# How does a nanobody fit a lysine-rich patch on a plant ribosomal protein?

The starting design is a 125-residue nanobody that sits against a largely helical, lysine-rich surface of its target, a ribosomal protein from green plants (Viridiplantae). Every structure and binding outcome here is a computational prediction, and none comes from an assay.

Target sequence: MKVCMLGDAQHVEEAEKMGLDYMDVEALKKMNKNKKLVKKLAKKYHAFLASETIIKKIPRLLGPGLNKAGKFPTLVTHQEFLESKVNETKSTVKFQLKKVLCMGVAVGNLSMCRGP

Starting design: DVQLVESGGGSVQAGGSLRLSCAASGKFSWLNAMGWFRQAPGKEREGVAAGNTETGRTYYADSVKGRFTVSLDNAENTVYLQMNSLKPEDTALYYCAAGLADDDDILDLENYDYWGQGTQVTVSS

Residues are numbered sequentially along each chain, without an antibody numbering scheme. In the binder's CDR1 loop, Lys27, Ser29 and Trp30 meet target residues from Glu16 to Ala27, while the loop's backbone hydrogen-bonds to target Lys44. In CDR2, Glu54 pairs with target Lys2 and Lys44. CDR3 rests Leu100 against target Lys40 and Leu41 and offers acidic side chains to target Lys36, Lys40 and Lys43.

All mutations are in the binder. Each design is built on the current lead, the best so far, and compared with it.

## The contacts across the three loops

Glu54Asn with Glu110Asp: good idea or bad idea for binding?

Bad idea; predicted binding drops sharply. Asn54 lacks the charge that pairs Glu54 with target Lys2 and Lys44, while Asp110 stays acidic but has less reach toward target Lys36. Weaker charge pairing is a plausible cause, though the design cannot be placed reliably on the target.

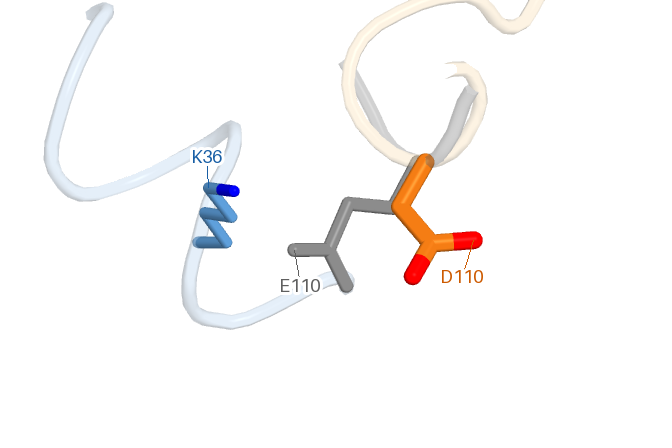
Glu110Asp is overlaid on the earlier design's pose near target Lys36, with the old side chain gray, the new one orange and the target's residue blue. Throughout, dashed lines are the polar contacts of just the one model drawn; the text goes by what most predictions agree on, which may be fewer bonds.

I'm deciding whether to order the design with Lys27Gln and Leu31Gln. Does it bind better or worse than the current lead?

Much worse, by prediction. Lys27 lies against target Glu16 and Tyr22 and forms a salt bridge with Glu16, which neutral glutamine cannot do. Leu31 bonds to target Lys44 through its backbone, so that side-chain change is harder to interpret. The new contacts are uncertain, and either mutation could be responsible.

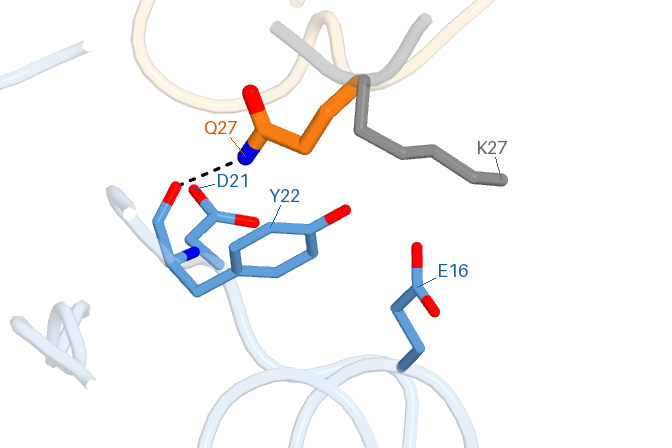
Lys27Gln is shown with target Glu16, Asp21 and Tyr22.

Could Leu100Phe with Tyr114Leu cost the binder some of its grip?

Yes, the modelled grip loosens greatly. In the current lead, Leu100 nestles against target Lys40 and Leu41, and Tyr114 leans on target Lys30. A rigid phenyl ring may fit poorly where leucine sits, but no dependable pose emerges to confirm this.

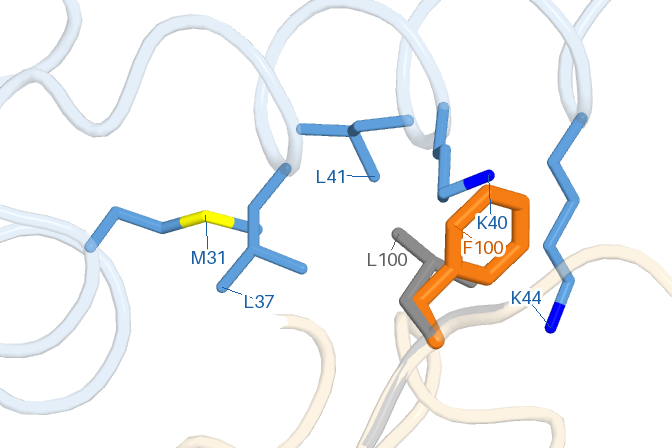
Leu100Phe is overlaid on the earlier pose among target Met31, Leu37, Lys40, Leu41 and Lys44.

Up, down or flat: where does binding go with Glu54Asn and Leu100Ile?

Down, and a long way, in the prediction. The charge facing target Lys2 and Lys44 is again removed. Isoleucine stays hydrophobic but branches closer to the backbone, which may spoil the fit against target Lys40 and Leu41. With the pose unresolved and Glu54Asn present, isoleucine's own effect is unknown.

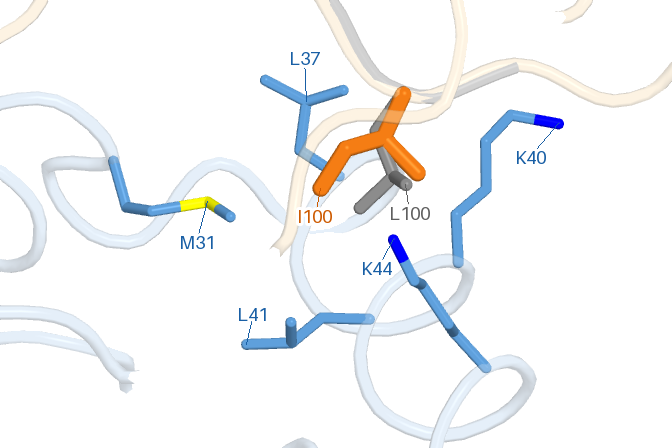
Leu100Ile is overlaid on the earlier pose near target Leu37, Lys40 and Leu41.

Is the design with Asn32Asp and Leu100Phe likely to gain or lose affinity?

It is expected to lose a great deal. Asn32 only grazes target Lys44, and although an acid might seem welcome there, the design finds no convincing placement. Both designs containing Phe100 fare badly, which suggests, without isolating it, that the ring suits target Lys40 and Leu41 less well than leucine does.

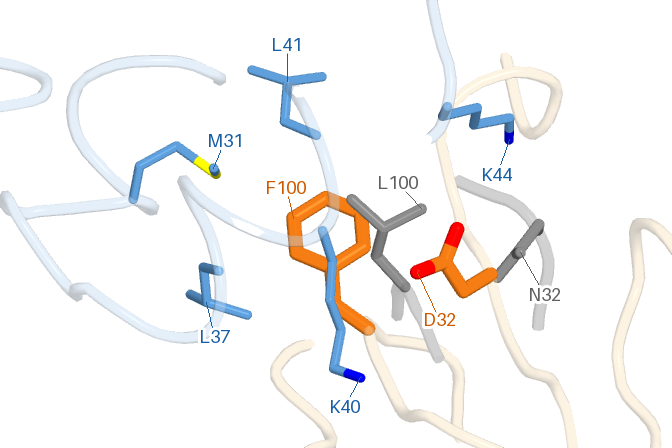
Leu100Phe and Asn32Asp appear with target Leu37, Lys40, Leu41 and Lys44.

Weaker or stronger: the binder with Lys27His and Ser29Phe?

Far weaker, as computed. Histidine is shorter than lysine and mostly neutral, making it a poor partner for target Glu16. Phenylalanine adds bulk and removes the hydroxyl with which Ser29 bonds to target Asp21 and the backbone of Tyr22. Either change could matter, but the new arrangement is too uncertain to say. The starting design remains the current lead.

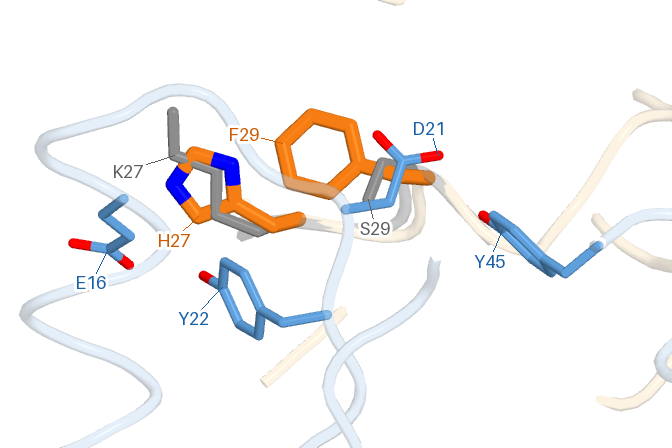
Ser29Phe and Lys27His appear with target Glu16, Asp21, Tyr22 and Tyr45.

## The end of CDR3 and target Leu37

Asn111Ser with Asp113Val: good idea or bad idea?

Good idea; predicted affinity rises. Position 111 shifts its hydrogen bond from target Lys36 to Lys40. Val113 touches target Lys30 and Leu37 as aspartate does, but a nonpolar side chain probably suits that leucine and the lysine's hydrocarbon stem better.

Elsewhere, binder Trp30 gains contact with target Met31, and the binder's Leu100 backbone bonds to target Lys40. The gain comes despite lost salt bridges from binder Asp102 to target Lys40 and from binder Asp105 to target Lys36. Both mutations are carried forward.

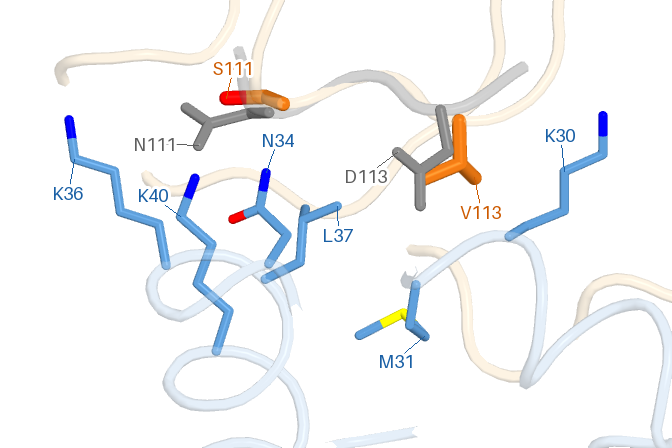
Asp113Val and Asn111Ser are shown with target Lys30, Lys36, Leu37 and Lys40.

If I order Ser111Pro with Val113Leu, should I expect better or worse binding?

Neither; the prediction is about the same. Pro111 gives up the hydrogen bond to target Lys40 and only brushes that residue and Leu37. Leu113 keeps contact with target Leu37 but not Lys30, while binder Asp102 settles against target Lys40. The serine's bond therefore looks dispensable, but neither mutation is kept.

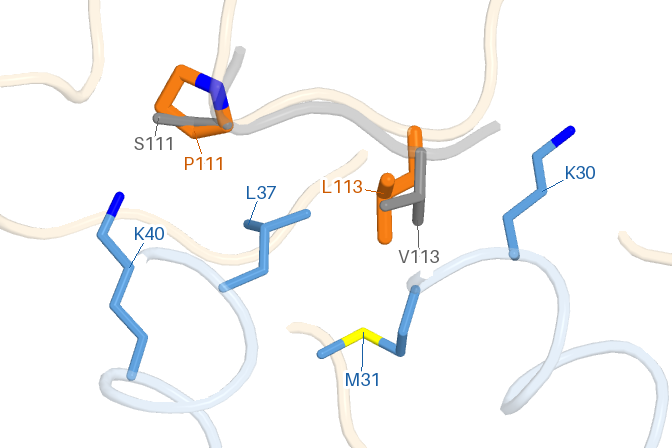
Val113Leu and Ser111Pro are shown with target Lys30, Met31, Leu37 and Lys40.

## CDR1 and the acid at position 105

Could Ser29Pro with Leu31Val loosen the binder's grip?

No, the predicted grip tightens. Pro29 gives up serine's hydrogen bond to target Asp21, lies against both Asp21 and Tyr22, and retains the backbone bond to target Lys44. Val31 loses its position's backbone bond and only skims that lysine. Proline may help by packing well and stiffening the loop, though its share cannot be separated from valine's.

Binder Lys27 also leaves target Tyr22, and framework Asp1 gains a salt bridge to target Lys30 while pressing against the target's like-charged Glu26. Both mutations join the current lead.

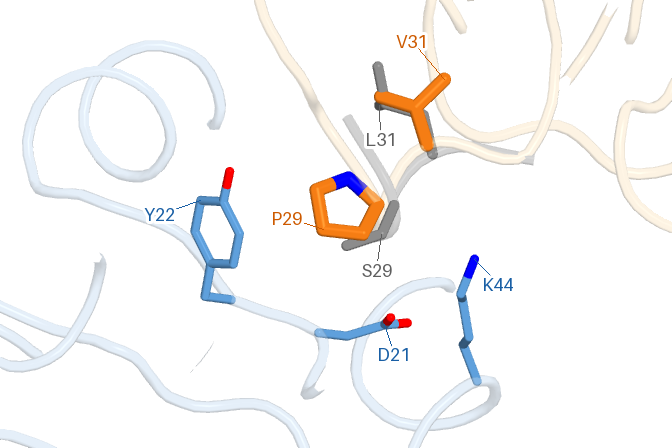
Ser29Pro and Leu31Val appear with target Asp21, Tyr22 and Lys44.

Up, down or flat: what do Val31Pro and Asp105Asn do to binding?

Down, steeply, as modelled. Asn105 loses the salt bridge to target Lys40 and finds no lasting contact in its place. Pro31 touches target Lys44 as lightly as valine does, yet binder Lys27 loses its salt bridge to target Glu16. The missing charge, a distorted CDR1 or both may be responsible.

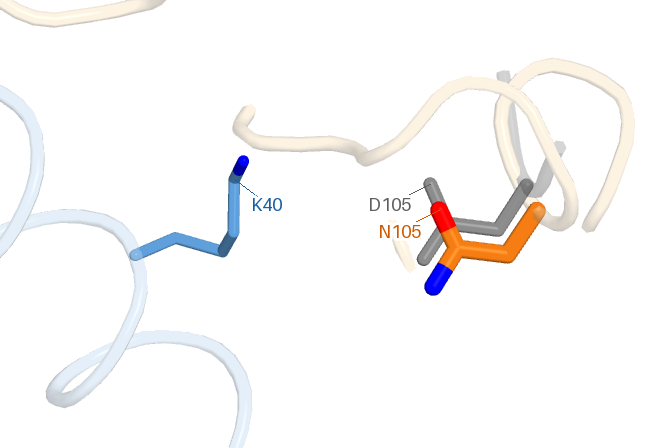
Asp105Asn is shown beside target Lys40.

Is affinity likely to be gained or lost with Trp30Ile and Asp105Glu?

Lost, by a wide predicted margin. Trp30 spreads across target Met23, Ala27, Met31 and Tyr45; the smaller isoleucine picks up Leu41 but lets go of Ala27 and Met31. The links from binder Lys27 to target Glu16 and from the binder's Pro29 backbone to target Lys44 also disappear. Since Glu105 keeps the bridge to target Lys40 and adds Lys36, the missing tryptophan ring is the likelier cause.

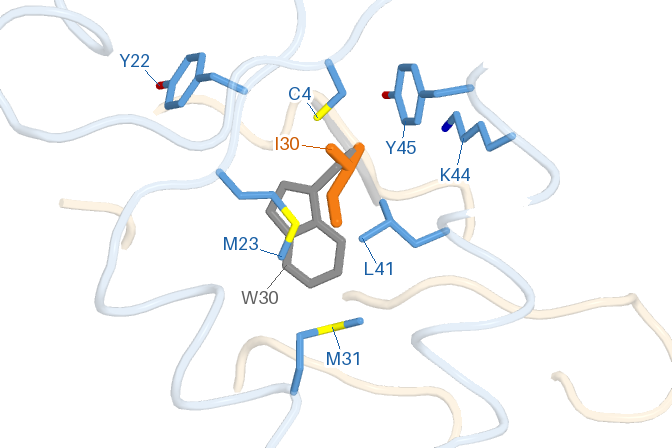
Trp30Ile is shown among target Met23, Met31, Leu41, Lys44 and Tyr45.

## Around target Lys30, Lys40 and Lys44

Weaker or stronger: the binder with Val113Gly and Tyr114Glu?

Weaker, by prediction. Glycine has no side chain to replace valine's packing against target Lys30, and Glu114 trades tyrosine's packing on that lysine for a salt bridge. Binder Asp102 switches from target Lys43 to Lys40, and backbone bonds to the target are lost at binder Pro29 and Leu100 but gained at Val2. The new charge pairing apparently does not make up for the lost packing.

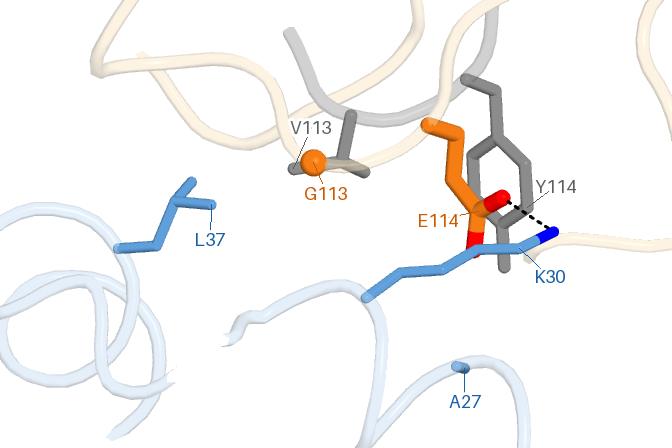
Tyr114Glu and Val113Gly appear with target Ala27, Lys30 and Leu37.

How about Pro29Ala with Val31Thr: good idea or bad?

Bad idea; computed binding drops. Ala29 keeps the backbone bond to target Lys44 but loses proline's contact with Asp21 and Tyr22. Thr31 regains a backbone bond to that lysine, while binder Asp1 parts from target Glu26 and Lys30. This fits the idea that packing at position 29 matters more than the bond at 31.

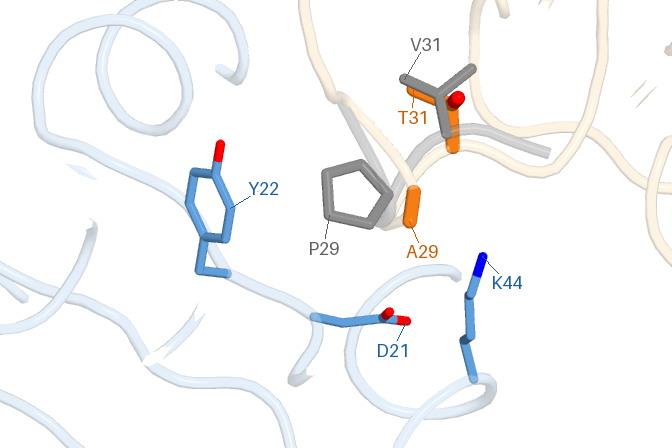
Pro29Ala and Val31Thr appear with target Asp21, Tyr22 and Lys44.

Suppose I order Ser111Pro with Tyr114Leu. Does it bind better or worse than the current lead?

Neither; predicted binding is about level. Pro111 again forgoes the hydrogen bond to target Lys40, and Leu114 takes over tyrosine's contact with target Lys30. Target Met31 now meets binder Leu100 instead of Trp30, which also loses its backbone bond to target Lys44. Leucine seems acceptable at 114, casting further suspicion on Phe100 in the earlier pairing. The current lead stays.

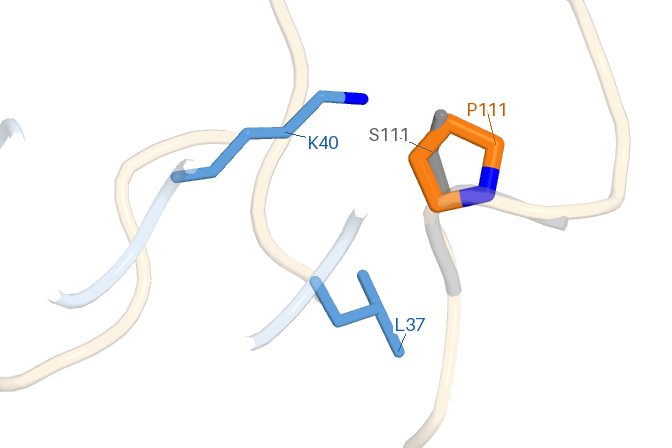
Ser111Pro is shown with target Leu37 and Lys40.

Could Glu54Gln with Ala101Asp cost the binder some grip?

Yes, the modelled grip loosens. Gln54 loses the salt bridges to target Lys2 and Lys44 and scarcely meets either. Asp101 turns alanine's glancing contact with target Lys40 into a salt bridge, and binder Asp108 pairs with target Lys36. However, binder Pro29 loses its bond to target Lys44, and binder Trp30 leaves target Tyr45. Charge added in CDR3 seems a poor substitute for charge at 54.

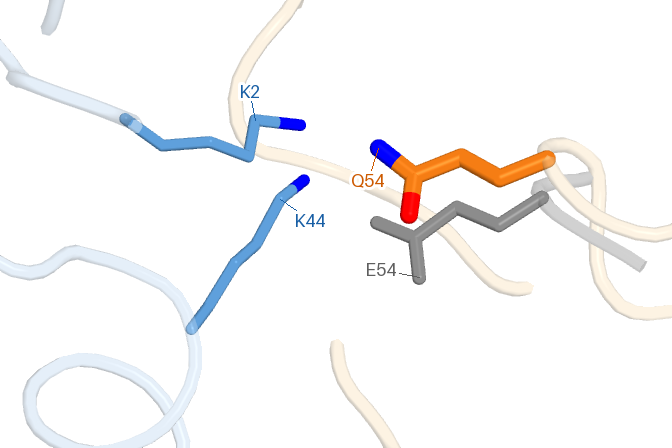
Glu54Gln is shown with target Lys2 and Lys44.

## The whole interface

The best design carries Ser29Pro, Leu31Val, Asn111Ser and Asp113Val. It is predicted to bind far better than the start, and its interface is modelled with confidence.

Final design: DVQLVESGGGSVQAGGSLRLSCAASGKFPWVNAMGWFRQAPGKEREGVAAGNTETGRTYYADSVKGRFTVSLDNAENTVYLQMNSLKPEDTALYYCAAGLADDDDILDLESYVYWGQGTQVTVSS

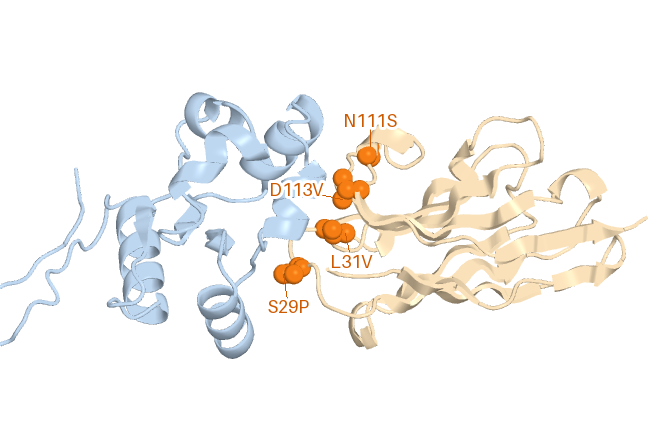
The final complex shows the target in pale blue and the binder in pale orange, with side chains that differ from the start as orange spheres.

What does this target want from a binder?

The predictions favor close nonpolar packing flanked by well-placed charges, although paired mutations make each position's role an inference. On the binder, that means proline at 29, a broad tryptophan ring at 30, leucine at 100, valine or leucine at 113, and tyrosine or leucine at 114. Valine serves at 31, and 111 accepts serine or proline. The favored charges are binder Lys27 facing target Glu16, binder Glu54 facing target Lys2 and Lys44, and binder Asp105 facing target Lys40.

The predictions argue against neutralizing those charges, placing phenylalanine at 29 or 100, shrinking Trp30 or stripping the side chain from 113. Even on this lysine-rich surface, they do not favor extra salt bridges that come at the expense of packing.